# Mutating an antibody Fv against a SiaC family protein

A tyrosine stands out in this binding site, on a mostly helical surface where methionines and leucines are flanked by acidic and basic side chains. The target is a SiaC family regulatory phosphoprotein domain-containing protein from a Flavobacteriales bacterium, possibly just one domain of it.

Target sequence: MEPLFIQGTQNTPEFNFDVENLFIVLTGHSKISKTNDFYQKITKYITEIEKIRPIRLEIEFNLNTICRNSKRGILFLLMRIKEIQMNINTEVKINWLYKPNNELVKAIGEDLEYMVMIPIHLKPIKKNSSPALELEESF

Starting Fv: VH: EVQLVESGGGLVQPGGSLRLSCAASGYSKRGYRINWVRQAPGKGLEWVGWIITDNGATTYAADFKRRFTFSLDTSKSTAYLQMNSLRAEDTAVYYCAKSPALDDDDVLWLDVWGQGTLVTVSS VL: DIQLTQSPSSLSASVGDRVTITCSASQDIGNNSNWYQQKPGKAPKVLIYFARFLASGVPSRFSGSGSGTDFTLTISSLQPEDFATYYCQQSNDSPVTFGQGTKVEIK

Co-folded model of the target and the binder:
Amino acid sequence: MEPLFIQGTQNTPEFNFDVENLFIVLTGHSKISKTNDFYQKITKYITEIEKIRPIRLEIEFNLNTICRNSKRGILFLLMRIKEIQMNINTEVKINWLYKPNNELVKAIGEDLEYMVMIPIHLKPIKKNSSPALELEESF
Amino acid sequence: EVQLVESGGGLVQPGGSLRLSCAASGYSKRGYRINWVRQAPGKGLEWVGWIITDNGATTYAADFKRRFTFSLDTSKSTAYLQMNSLRAEDTAVYYCAKSPALDDDDVLWLDVWGQGTLVTVSS
Amino acid sequence: DIQLTQSPSSLSASVGDRVTITCSASQDIGNNSNWYQQKPGKAPKVLIYFARFLASGVPSRFSGSGSGTDFTLTISSLQPEDFATYYCQQSNDSPVTFGQGTKVEIK
């Protein structure tokens, strides 16, 4: 199976699939247009992962911004992952990272979990708290 | 889980007005959309539009935008469909139906439906 | 607007038969197709969402498939309680649209 790395931009996430550990990471900003195919590419690539019949698949979302088109793209990606879990009984773990002060990203993760009906593990990021929290800690 | 009950249907003359109610009961973790869908006798389903329970934002199918208005009374957990300038072709069973709300205009599947209320527009 | 065309418009089948209903979209809607069952005098209820997934409490004899523009609802072994009209619906774009319906009659 070919590894896949997509370099991030200001508007599209970095995508990395660690083939040895069966671990997918999306990182950065997701502010895509309606016609952008970033999530379609990833979803097609996930079909190739199904062919190797993994016992486990772990996926981590570390996104700072998520636009409407991205929410829809991520929903379709997660539905495809759910389909793989049903088809080949793969153990799927989905991690959703968010900054503590980013209630929008946290809420998107909660909405997606509700809609997909598979567990999404919401994980607050501990690196460099919000500026307000950092000021509190220095005192 | 949310349950929906429509009311306010009845017989009305052409050119008249009628207000339908969609009373919601039960719990939802998130805001959702109340969709209005109608079905003329012997015909299929036709989407009228939706209102978001969190903020009152609305979207209407083009054919209804001028004559139909959605509103909310959050204190009663009730959505309303105000129908004005009614015509014979508006004769239908009117359903309200819940769909999940993302934070924009997406309508997904309609997972909870009310029983419907009949509107008859006839001389 | 996205148009959905169902086929057939109606059918008659015997208990135990395999029934297949198709839905064609006027443009690519990905997996954003949903299926509803409506019995006479009742509200519709969702059977299949996102082209493939069974709604809660729906019997496993129902299944959905397809993507892009062509979608299928299958009843693997028709039961007497499956007498109903079936609708497909797209959730890809506003306005929401439904197919014209398929009436399934039990002989």

All structures and outcomes here come from computation, not from measurements at the bench. HC and LC mark the binder's heavy and light chains, each numbered sequentially, and residues without a chain label belong to the target.

Initially, HC CDR-H3 reaches Y114, M115 and the basic R68 and R72, while LC CDR-L2 lies over M79 and E83. Each round is compared with the working design, the best so far.

## Round 1: HC L108→M + LC Y49→F

The pair comes out behind in the prediction. HC L108 in CDR-H3 only grazes L75, whereas the framework residue LC Y49 rests against M79 and M117 and hydrogen-bonds to K82. Phenylalanine lacks the hydroxyl, a plausible cost, but the variant cannot be placed reliably. The starting Fv stays.

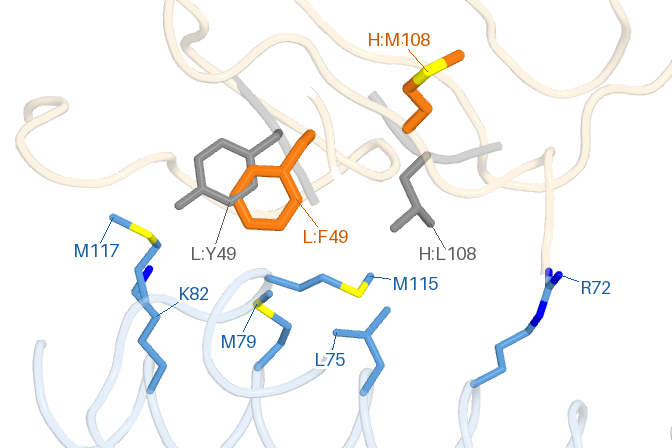
LC Y49→F and HC L108→M near target L75, M79, K82 and M117, with old side chains gray, new ones orange and target residues blue. Only one of the repeated predictions is pictured each time, with dashes for its possible hydrogen bonds; the text goes by what most predictions agree on, which may be fewer bonds.

## Round 2: HC R30→K

Predicted affinity falls. HC R30 in CDR-H1 lies against D111 and forms a salt bridge with it. Lysine keeps the charge yet yields no dependable pose, suggesting that arginine's reach or its broad guanidinium group matters.

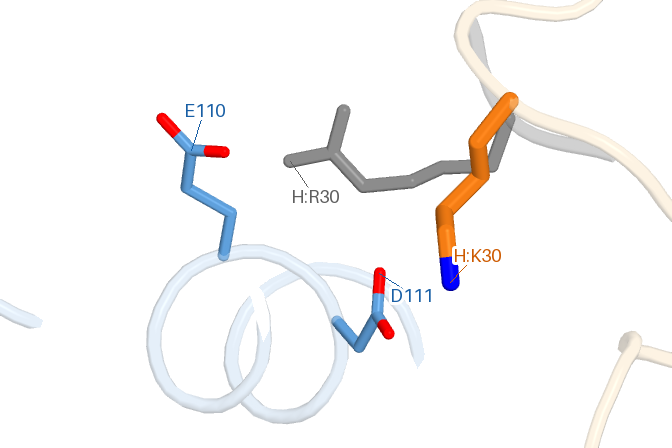
HC R30→K overlaid on the earlier pose, beside target E110 and D111.

## Round 3: LC N31→I + LC F53→M

The modelled interface improves greatly. LC N31 in CDR-L1 has no lasting contact, while isoleucine meets F76 and M79, a sensible hydrophobic match. In CDR-L2, LC M53 keeps the phenylalanine's contacts with M79 and K82 but gives up E83 and M86.

The binder also repositions, separating HC D106 from R72 and bringing HC D103 near the like-charged D111. Neither mutation can take sole credit, and both enter the working design.

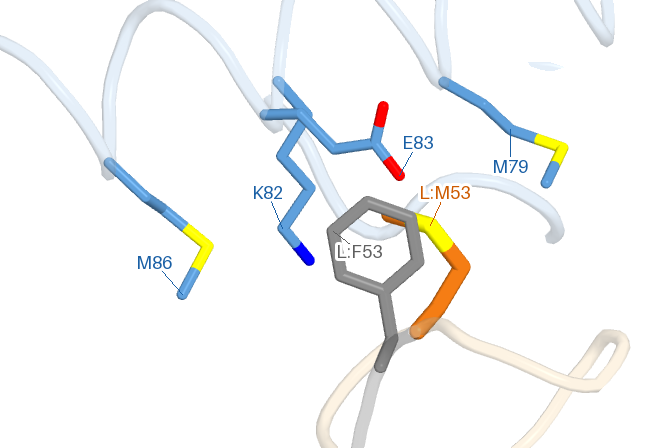
LC F53→M with target M79, K82, E83 and M86.

## Round 4: HC P100→L + LC R52→S

This variant lands far behind in the prediction. HC P100 in CDR-H3 sits against Y114, and LC R52 in CDR-L2 touches M79 and pairs with E83. Leucine removes proline's backbone constraint, and serine cannot form a salt bridge. Either could hurt, but there is no trustworthy pose to check.

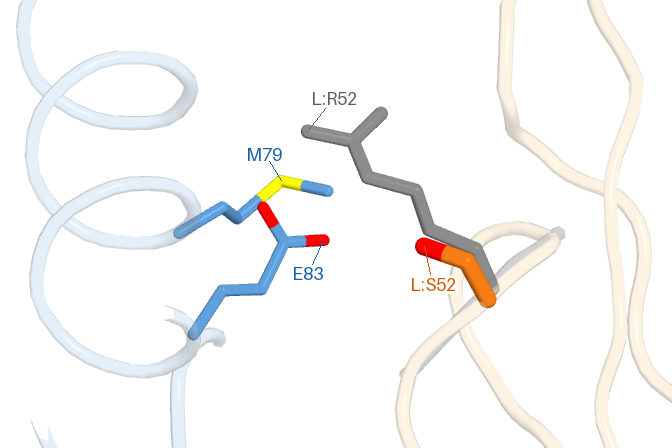
LC R52→S overlaid on the earlier pose, near target M79 and E83.

## Round 5: HC S99→G + LC L54→N

The modelled interface deteriorates. Both positions are peripheral: HC S99 in CDR-H3 loses a faint contact with Y114, and LC 54 in CDR-L2 goes from skimming K82 to skimming M117. The cost may be indirect, since the binder moves and hydrogen bonds break between HC K98 and Y114 and between LC Y49 and the V116 backbone.

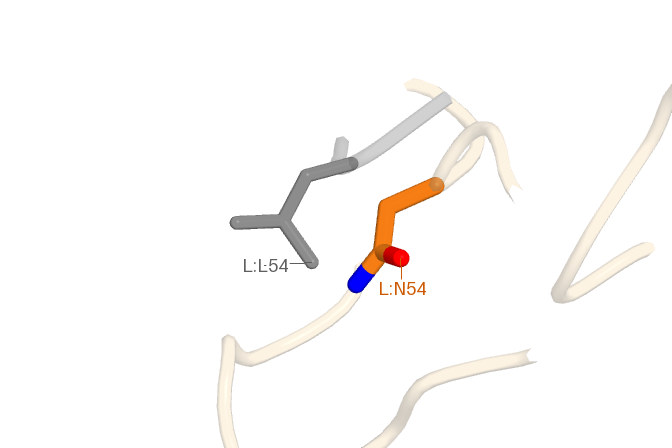
LC L54→N, with no target residue near enough to draw.

## Round 6: HC L102→R + LC Y49→F

Predicted affinity falls sharply. HC L102 in CDR-H3 nestles against D111 and M115, but arginine finds no stable partner, even with that acid available. LC F49 loses the tyrosine's hydrogen bond to the V116 backbone and its M117 contact, merely brushing M115. A new salt bridge from HC D105 to R68 does not make up the difference.

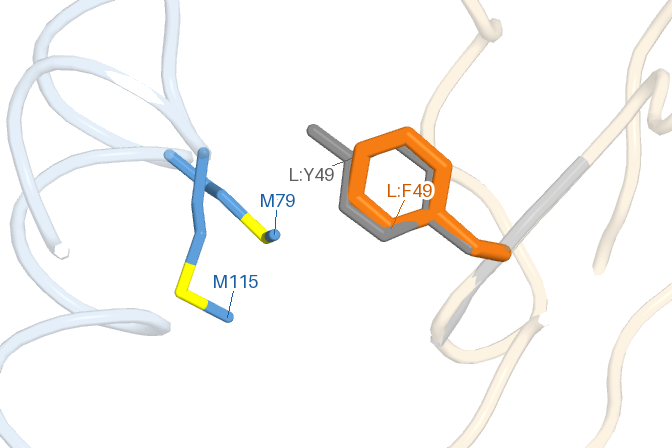
LC Y49→F near target M79 and M115, with the old binder overlaid on the new pose.

## Round 7: HC R30→V + LC M53→K

The prediction puts this pair well behind. In the working design, HC R30 bridges to D111, hydrogen-bonds to the E110 backbone and leans on E110 and Y114. Valine cannot supply those polar interactions, and LC K53 brings a positive charge to a position facing M79 and K82. Both are plausible liabilities, though no reliable pose emerges.

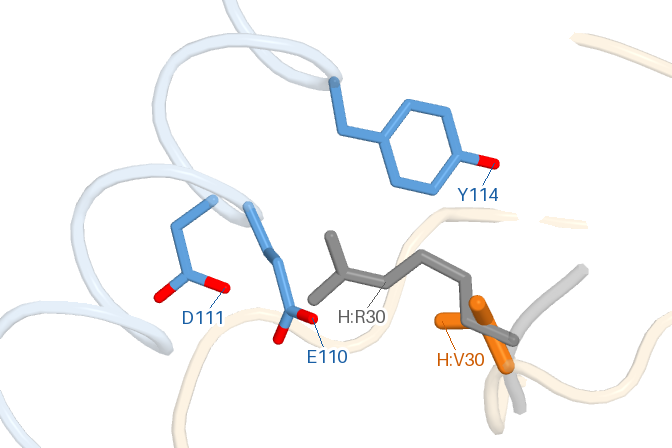
HC R30→V overlaid on the earlier pose, beside target E110, D111 and Y114.

## Round 8: HC R30→S + LC unchanged, HC L102→M

The modelled interface deteriorates. HC S30 makes only glancing contacts, without the arginine's salt bridge or hydrogen bond. As the binder resettles, HC M102 keeps M115 and trades D111 for K71, R72 and L75. Salt bridges form to R68 and R72, but HC K98 and HC P100 both leave Y114, which may outweigh those gains.

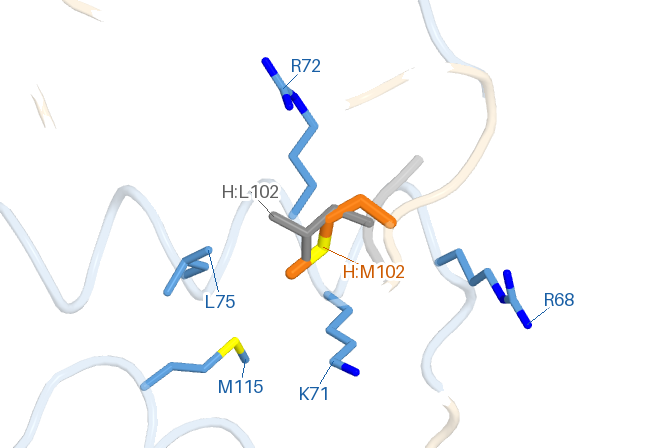
HC L102→M among target R68, K71, R72, L75 and M115, with the old binder overlaid on the new pose.

## Round 9: HC R30→Y + LC I31→V

Predicted affinity drops a long way. HC Y30 still lies against E110 and Y114 but loses the arginine's polar bonds, so bulk alone seems insufficient. LC V31, one carbon smaller than isoleucine, holds F76 and loses M79.

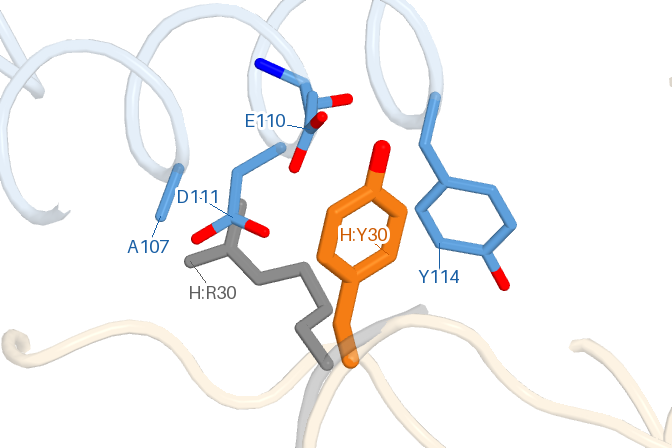
HC R30→Y near target A107, E110, D111 and Y114, with the old binder overlaid on the new pose.

## Round 10: HC K29→R + HC L102→G

These mutations come out behind in the prediction. HC K29 in CDR-H1 forms a salt bridge with E113, whereas arginine just grazes E110. Glycine at HC 102 leaves no side chain to cover D111 and M115, and may also loosen the loop.

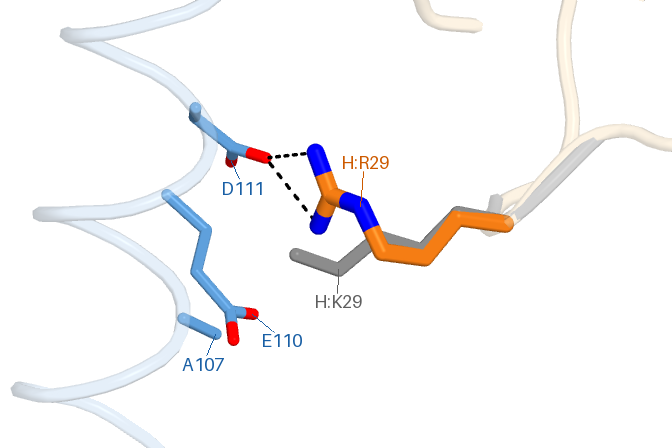
HC K29→R near target A107, E110 and D111, with the old binder overlaid on the new pose.

## Round 11: HC D111→N + LC F50→W

The modelled interface deteriorates badly. The binder's own aspartate, HC D111 in CDR-H3, hydrogen-bonds to Y114, and LC F50 in CDR-L2 fits against L75, M79 and M115. Asparagine may be a weaker acceptor and tryptophan may be too large, but the pose is too uncertain to tell.

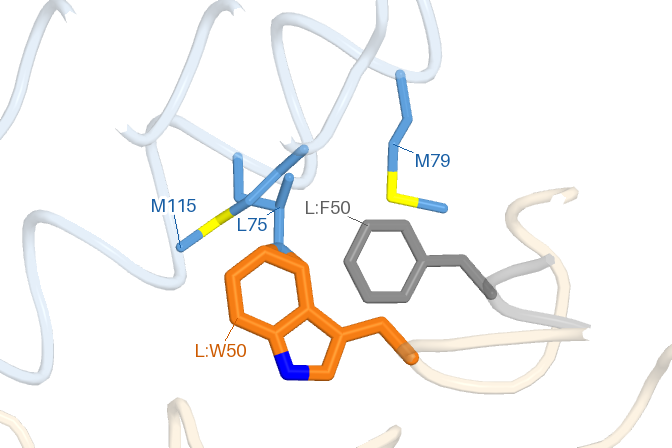
LC F50→W with target L75, M79 and M115.

## Round 12: HC D103→K

Predicted affinity rises. The aspartate in CDR-H3 sits close to the target's D111, like charge against like. Lysine lies along A107 and E110, forms a salt bridge with E110 and hydrogen-bonds to D111 through its backbone. Neighboring HC D104 gains contacts with K71, I108 and D111.

Relieving repulsion probably helps, and the gain comes despite lost hydrogen bonds to Y114 and V116. HC K103 joins the working design.

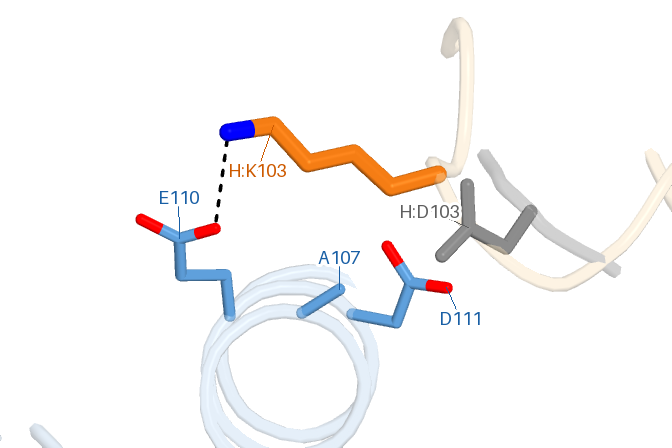
HC D103→K beside target A107, E110 and D111, with the old binder overlaid on the new pose.

## Round 13: LC I31→V + LC F50→Y

This pair falls behind in the prediction. Valine again loses M79. LC Y50 keeps M115, adds L75 and M79, and hydrogen-bonds to the M115 backbone, while HC D105 loses its M115 contact. The tyrosine looks useful locally, so the contacts only partly explain the result.

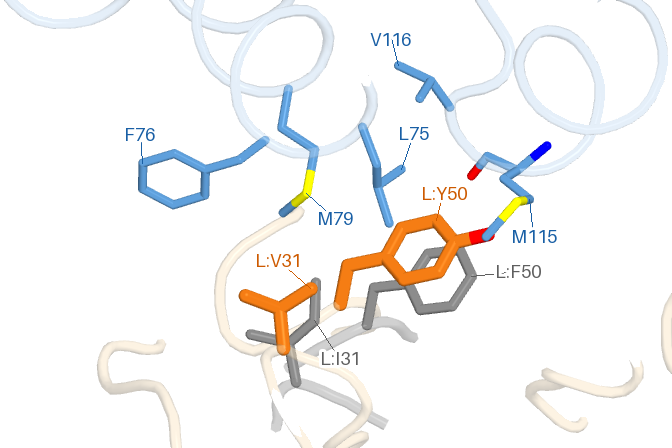
LC F50→Y and LC I31→V with target L75, F76, M79, M115 and V116.

## Round 14: HC K103→D + HC D104→E

Predicted affinity falls steeply. Aspartate at HC 103 pairs with R68 and abandons A107, E110 and D111. HC D104 has a salt bridge to K71, an I108 contact and backbone hydrogen bonds, yet the longer glutamate holds nothing consistently. Hydrogen bonds to Y114 return, but apparently cannot offset this weakened CDR-H3 grip.

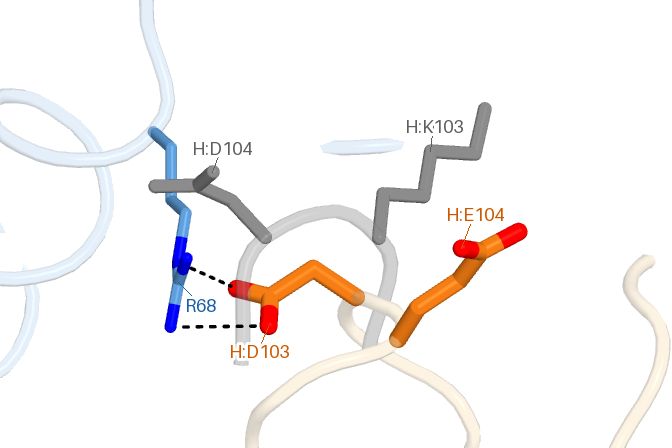
HC K103→D and HC D104→E near target R68, with the old binder overlaid on the new pose.

## Round 15: HC R30→Y + LC R52→I

The modelled interface deteriorates. HC Y30 retains only Y114, and LC I52 swaps M79 and the E83 salt bridge for F76. The binder shifts, and HC D105 loses its pairing with K71. Removing arginines that face acids on opposite sides of the site is a likely cause.

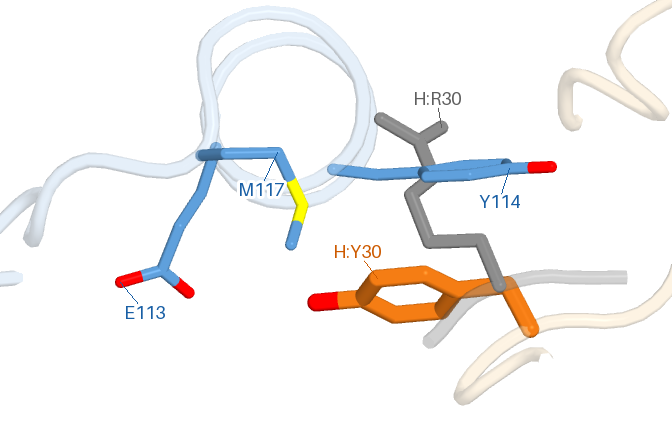
HC R30→Y near target E113, Y114 and M117, with the old binder overlaid on the new pose.

## Round 16: HC D104→F + LC M53→F

The pair comes out ahead in the prediction. HC F104 gives up the aspartate's polar bonds and settles among K71, I108, D111, L112 and M115, a largely hydrophobic hollow that plausibly suits a ring. LC F53, the original residue, keeps M79 and exchanges K82 for V116.

HC K103 loses its E110 salt bridge but gains L104 and a backbone hydrogen bond to K71. Both mutations are kept, though their separate effects are unknown.

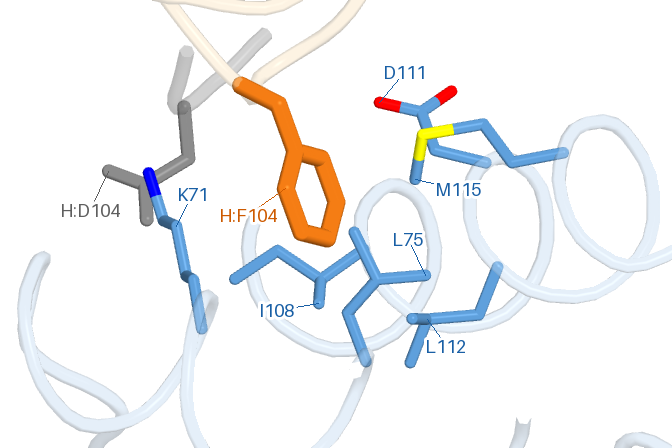
HC D104→F among target K71, L75, I108, D111, L112 and M115, with the old binder overlaid on the new pose.

## The final design

The round 16 variant is the overall best, far ahead of the start in the prediction and with a confidently modelled interface. Its net mutations are HC D103→K + HC D104→F + LC N31→I.

Final Fv: VH: EVQLVESGGGLVQPGGSLRLSCAASGYSKRGYRINWVRQAPGKGLEWVGWIITDNGATTYAADFKRRFTFSLDTSKSTAYLQMNSLRAEDTAVYYCAKSPALKFDDVLWLDVWGQGTLVTVSS VL: DIQLTQSPSSLSASVGDRVTITCSASQDIGINSNWYQQKPGKAPKVLIYFARFLASGVPSRFSGSGSGTDFTLTISSLQPEDFATYYCQQSNDSPVTFGQGTKVEIK

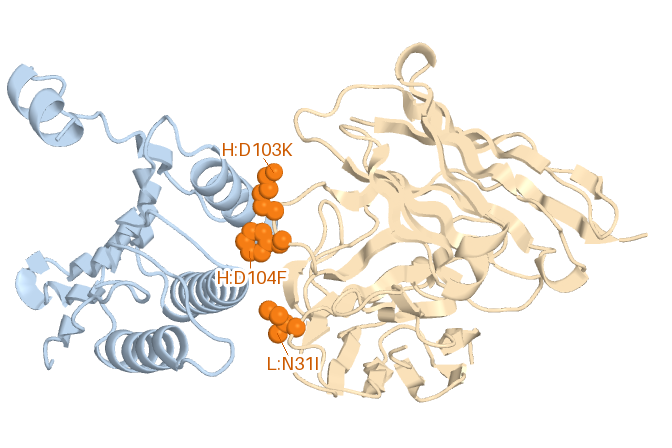
The whole final complex, with the target pale blue, the binder pale orange and side chains that differ from the start as orange spheres.

## What this target wants

The predictions favor hydrophobic coverage of the middle of the site: HC F104 by I108 and L112, HC L102 and HC V107 on M115, and HC P100 and HC W109 on Y114. Around M79 they favor LC I31 and LC F50, with phenylalanine or methionine at LC 53. LC Y49 adds a hydrogen bond to the target's backbone.

At the edges they favor complementary charge: HC R30 for D111, LC R52 for E83, and HC D105 and HC D106 for the basic R68 and R72 patch. HC 103 does better with lysine than aspartate, even though its salt bridge does not survive in the final model.

The main things to avoid in these models are an acid at HC 103 and replacement of HC R30, even by lysine. Variants that replace HC L102 or LC R52, shorten LC I31, enlarge LC F50, remove the LC Y49 hydroxyl or put lysine at LC 53 also fall behind. Those mutations all come in pairs, so each warning is tentative.